# Design review: a minibinder against a DUF1508 protein

The target is a DUF1508 domain-containing protein from a Gammaproteobacteria bacterium, and the sequence shown may be one domain of it. Its binding site combines an exposed β-strand with the face of a neighbouring helix.

Target sequence: MHDEPDKNEYQVTAVEKTSAPEGMLGDNWYRYVIRRGKQVIDCKKTGSLKAVTEHAASVAELINSRHLRGGRK

Starting binder, 76 residues: GEEEEDDAEEEAALNMVFDNARSMRIAFNAIVAAFPRAIRRLRRLARRFRRAMRRGDYRRANRILVRIARRILRAQ

Predicted starting complex, target first:
């Protein structure tokens, strides 16, 4: 099996359709989950599945800043 | 007050809600660890977030945390 990525990295572990949170309107809500070990961030956002998935990935990259865009290109 | 004027347009784009207080605390702590300079520039928002969390005003804490995250994302 491949080695686990750095276990201090946040990873998107779920994106799934859900109903609007209490007091909110709309029927285009997705729940996303970002996890690092036992630390879990659970959030709902409006948008398409694709848009929410990209947003969640961007959030994970943001908070994993120790791996900032230090790539050579 | 000032909070209301501050984010009318950003509230129109605000369409994100954290599920619980623990998620908000974890996200905030991760941002602070990753971007200490950015959090220092946003210290009033960070202080407001911490105060709202202490008071259990989680709807307000949620709005403030989304504002912090959006401002840091823009600076990327």
């Amino acid at each position: 099996m491949h080695d686990e990525p750095d276990k201090n990295e946040y990873q998107v572990t779920a994106v799934e359709k859900t109903s609007a949170p209490e007091g909110m309107l709309g029927d285009n809500w997705y729940r996303y989950v970002i996890r690092r070990g036992k630390q879990v961030i659970d959030c709902k956002k409006t948008g398409s599945l694709k848009a929410v998935t990209e947003h969640a990935a961007s959030v994970a990259e943001l908070i994993n800043s120790r791996h900032l865009r230090g790539g050579r290109k | 007050g000032e909070e209301e004027e501050d984010d009318a347009e950003e509230e129109a784009a605000l369409n994100m809600v954290f599920d619980n207080a623990r998620s908000m605390r974890i996200a905030f702590n991760a941002i602070v660890a990753a971007f200490p300079r950015a959090i220092r520039r946003l210290r009033r928002l960070a202080r407001r977030f911490r105060r709202a969390m202490r008071r259990g005003d989680y709807r307000r804490a949620n709005r403030i945390l989304v504002r912090i995250a959006r401002r840091i994302l823009r600076a990327q």

The binder's short strand and flanking residues form backbone hydrogen bonds with target D42, K44 and T46. Its second helix lies across target I41 and I63, while the following loop and the C-terminal end meet target L62. All structures and outcomes here are computed predictions, with no experimental measurement behind them. Each candidate is compared with the baseline, the best design up to that point, and every swap is in the binder.

## 1. D19S

Predicted binding is much stronger with D19S. Binder D19, just past the strand, makes a backbone hydrogen bond with target D42 but also brings two negative charges together. Serine keeps that bond and adds hydrogen bonds to the side chain and backbone of D42. Relief from a charge held close on a short side chain may explain the gain. The swap enters the baseline.

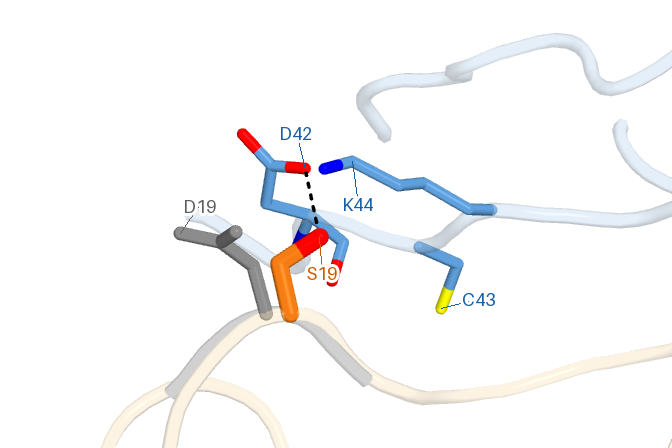
D19S beside target D42, C43 and K44, with the old side chain gray, the new one orange and target residues blue. Throughout, dashed lines are the polar contacts of just the one model drawn; the text follows the consensus of the predictions, so the two can differ.

## 2. I26L

I26L is predicted to be severely damaging. In the binder's second helix, isoleucine rests against target Q39, V40 and I41, whereas leucine misses V40. The two side chains are the same size, so the position of the branch probably matters to the fit. I26 stays.

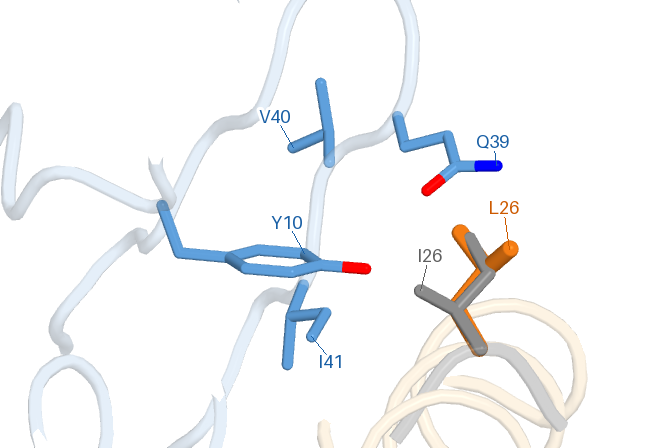
I26L with target Y10, Q39, V40 and I41.

## 3. P36H

The P36H candidate is far inferior by the score. P36, in the binder's third helix, has no persistent target contact, yet with histidine the binder cannot be placed reliably. Contacts do not explain this, though proline may help set the local backbone shape.

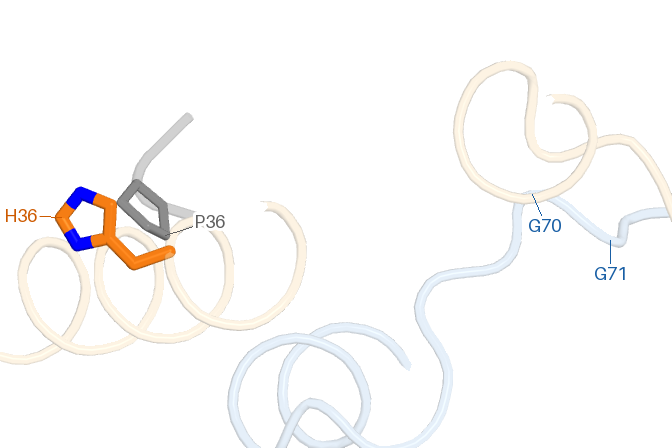
P36H with target G70 and G71.

## 4. N15L

N15L is predicted to destabilize the complex greatly. At the end of the binder's first helix, either residue touches target T46 and forms a backbone hydrogen bond with it. The unchanged contacts leave the loss unexplained; the entry to the strand may prefer a small polar residue.

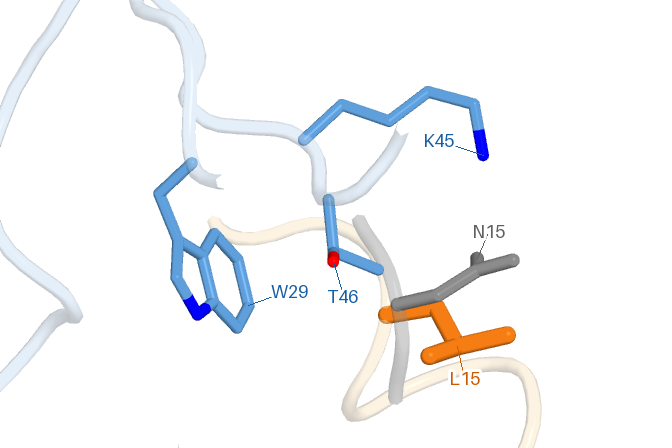
N15L near target W29, K45 and T46.

## 5. A27L and I31L

Together, A27L and I31L are predicted to be advantageous. Both lie in the binder's second helix. Position 27 extends its reach from target I41 to include I63, while position 31 goes from grazing I63 to sitting against both L62 and I63. Fuller cover of this hydrophobic patch is a likely cause, although neither swap can be credited alone. Both are carried forward.

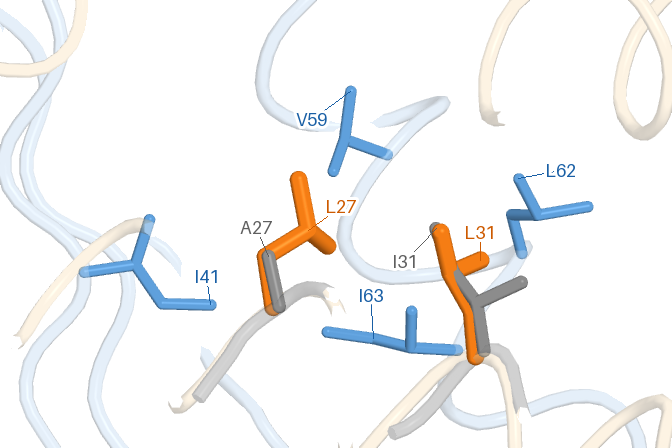
A27L and I31L with target I41, V59, L62 and I63.

## 6. F18H

With F18H, predicted binding is much weaker. F18 projects from the binder's strand onto target I41 and C43, and the histidine variant has no dependable bound arrangement. A smaller, more polar ring is probably a poor match for this nonpolar surface.

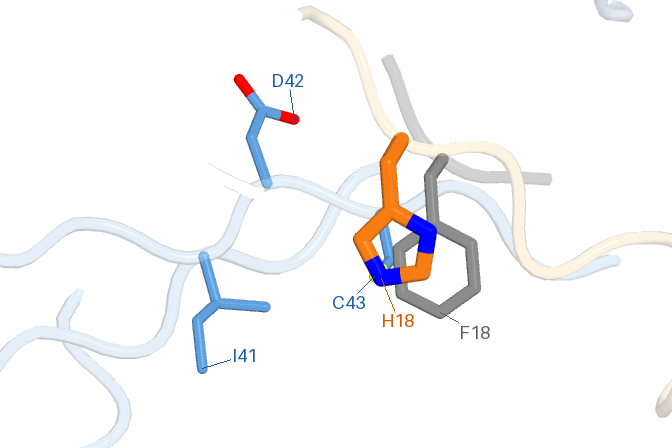
F18H beside target I41, D42 and C43.

## 7. S19E

S19E is predicted to be tolerated, leaving the score about level. Glutamate retains the backbone pairing with target D42, but loses serine's extra hydrogen bonds and brings back a nearby negative charge. Neither those bonds nor charge alone therefore explains serine's advantage over aspartate. Perhaps the longer glutamate has more freedom to ease the repulsion. The baseline keeps S19.

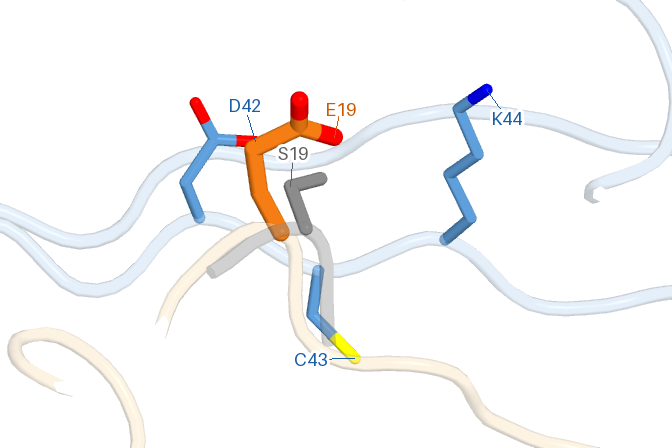
S19E with target D42, C43 and K44.

## 8. F35T

The F35T swap is predicted to be highly damaging. Phenylalanine, in the loop after the binder's second helix, leans on target L62. With threonine the modelled complex becomes uncertain, possibly because a short, branched side chain cannot cover that leucine.

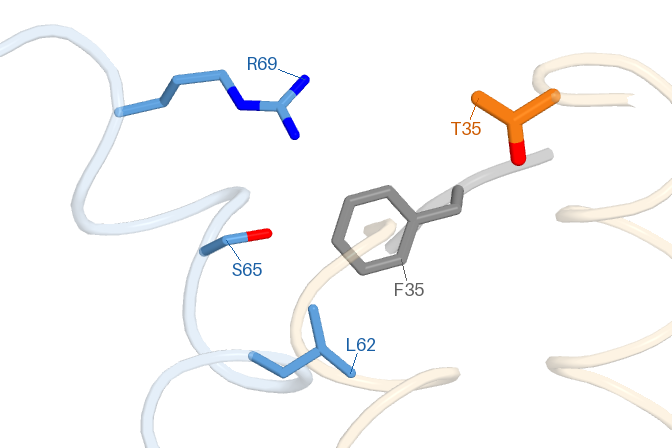
F35T laid onto the baseline's pose, with target L62, S65 and R69.

## 9. F18L

By the score, F18L is markedly inferior. Leucine on the binder's strand still meets target C43 but no longer reaches I41. Hydrophobicity alone seems insufficient here, and the breadth of the phenyl ring may be needed to span both residues.

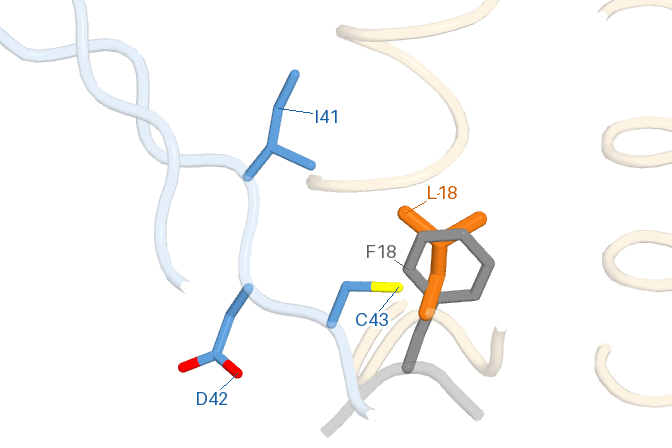
F18L with target I41, D42 and C43.

## 10. L27F

Predicted binding is essentially unchanged by L27F. The ring keeps leucine's contacts with target I41 and I63 and adds V59. Elsewhere, binder M16 loses target C43 and binder L31 loses target I63, so the gains and losses may cancel. L27 remains in the baseline.

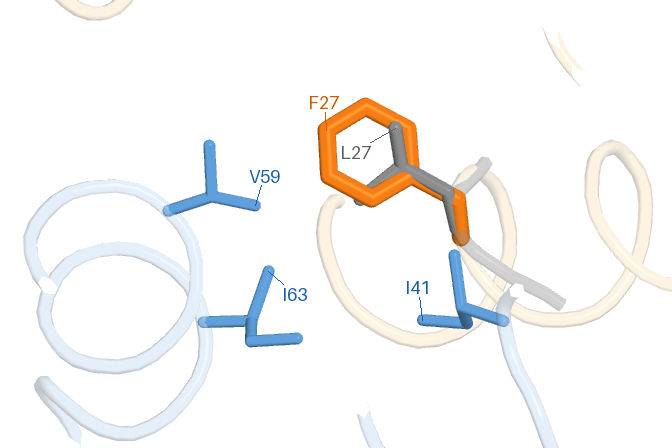
L27F among target I41, V59 and I63.

## 11. S19Y and S23Y

The pair S19Y and S23Y is predicted to destabilize the complex severely. Both binder serines hydrogen-bond to target D42, and S23, in the second helix, also touches I41. The double tyrosine variant yields no trustworthy placement. Crowding against the target strand is plausible, but either swap or both could be responsible.

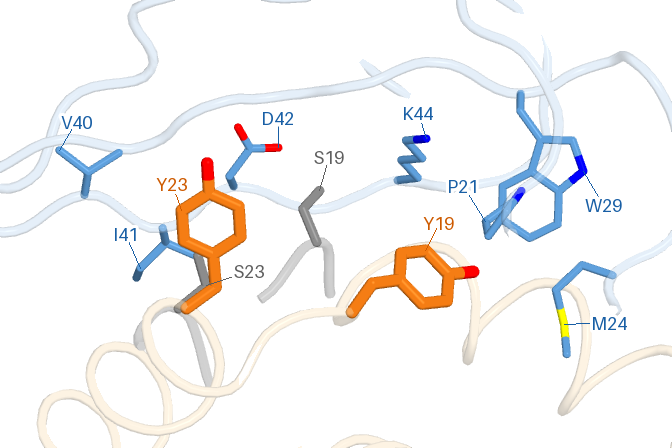
S19Y and S23Y laid onto the baseline's pose, with target residues including V40, I41, D42 and K44.

## 12. N20E

N20E gives far weaker predicted binding. The binder's loop asparagine only brushes target D42, and with glutamate the binding mode is unresolved. An added negative charge near D42 or an altered loop shape could contribute, but so slight a contact cannot settle the cause.

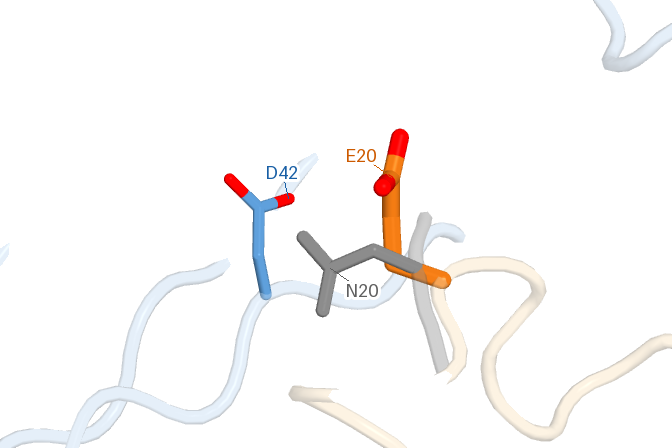
N20E near target D42.

## 13. F18I

The F18I candidate is inferior by the score. Like leucine, isoleucine keeps target C43 and loses I41. Binder M16, I26 and L27 also lose their respective contacts with target H55, V40 and I63, although binder S23 gains a hydrogen bond to the V40 backbone. This suggests that F18, which is retained, helps seat the surrounding interface.

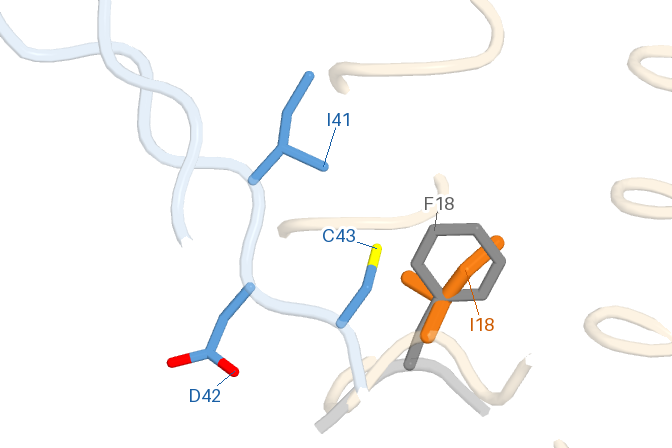
F18I beside target I41, D42 and C43.

## 14. F35H

F35H is predicted to stabilize the complex. Histidine preserves the binder loop's contact with target L62 and adds a hydrogen bond to that residue's backbone. Given the threonine result, the position appears to favor a ring, with further benefit from one that can hydrogen-bond. H35 joins the baseline.

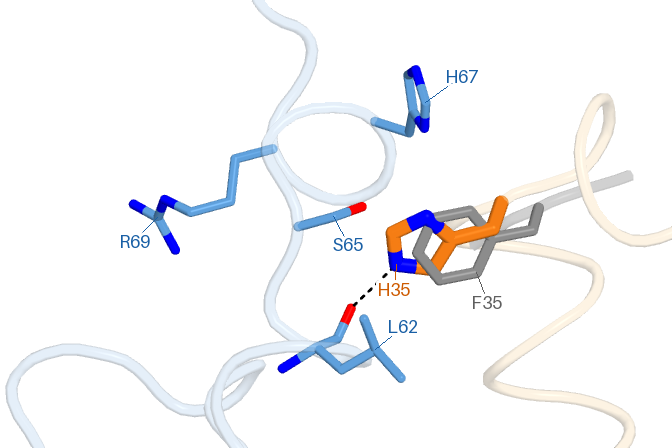
F35H with target L62, S65, H67 and R69.

## 15. L73A

The L73A swap is predicted to be tolerated, with no clear gain or loss. In the binder's fourth helix, alanine gives up target S58 but still touches L62, and binder H35 gains a hydrogen bond to target S65. The larger side chain may be dispensable, or the new bond may compensate. The baseline keeps L73.

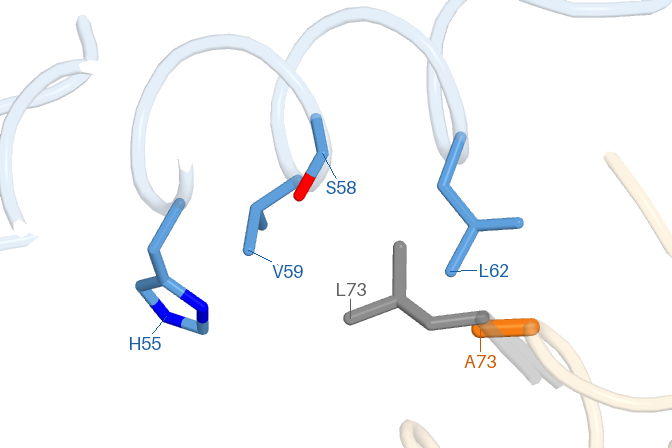
L73A with target H55, S58, V59 and L62.

## 16. N15D

N15D leaves predicted binding about the same. Aspartate maintains the backbone pairing with target T46 and rests against it, while trading asparagine's additional T46 hydrogen bond for a salt bridge to target K45. This looks like an even exchange between small polar residues, and the swap is not carried forward.

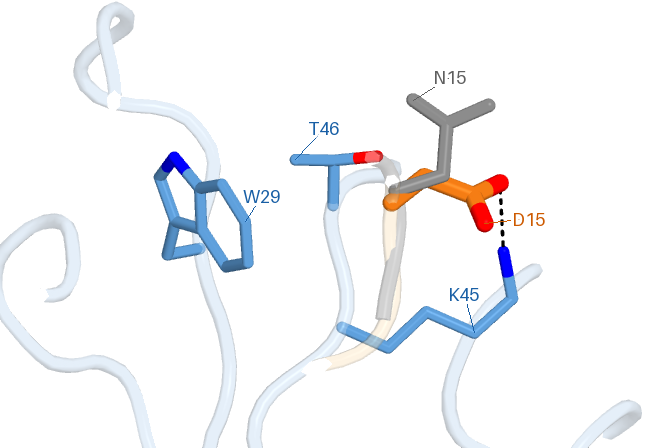
N15D near target W29, K45 and T46.

## The best design and what the target favors

The best design is candidate 14, which carries D19S, A27L, I31L and F35H. It is far superior to the start by the score, and its interface is predicted with confidence.

Final sequence: GEEEEDDAEEEAALNMVFSNARSMRILFNALVAAHPRAIRRLRRLARRFRRAMRRGDYRRANRILVRIARRILRAQ

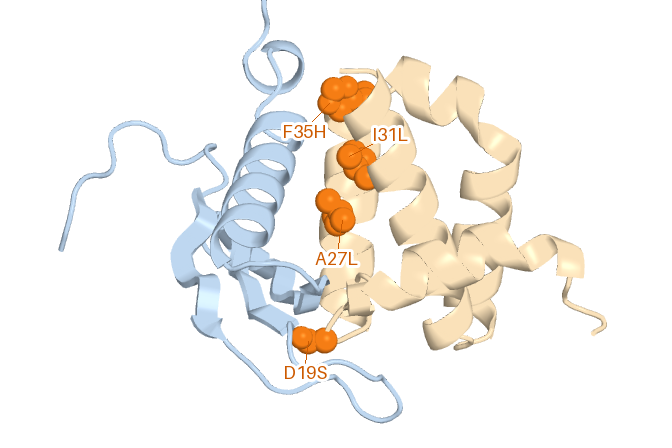
The whole final complex, with the target pale blue, the binder pale orange and side chains that differ from the start as orange spheres.

The predictions favor a binder that pairs its backbone with the target strand through positions 15, 17 and 19, then covers the adjacent nonpolar surface with closely fitting side chains. Among the residues tried, phenylalanine is best at binder position 18, spanning target I41 and C43, and isoleucine is best at 26, along target Q39 to I41. Leucines at 27 and 31 are favored as a pair over target I41, L62 and I63, with no further gain from phenylalanine at 27.

Around this core, the predictions favor histidine at binder position 35, where it both touches and hydrogen-bonds to target L62. Serine or glutamate suits position 19, asparagine or aspartate suits 15, and position 73 accepts leucine or alanine.

They argue against aspartate at 19, leucine at 15, threonine at 35 and paired tyrosines at 19 and 23. Even conservative hydrophobic swaps at 18 and 26 are predicted to be costly. Binder N20 and P36 are also worth keeping: despite their minimal contact with the target, the one swap tried at each is predicted to be severely damaging.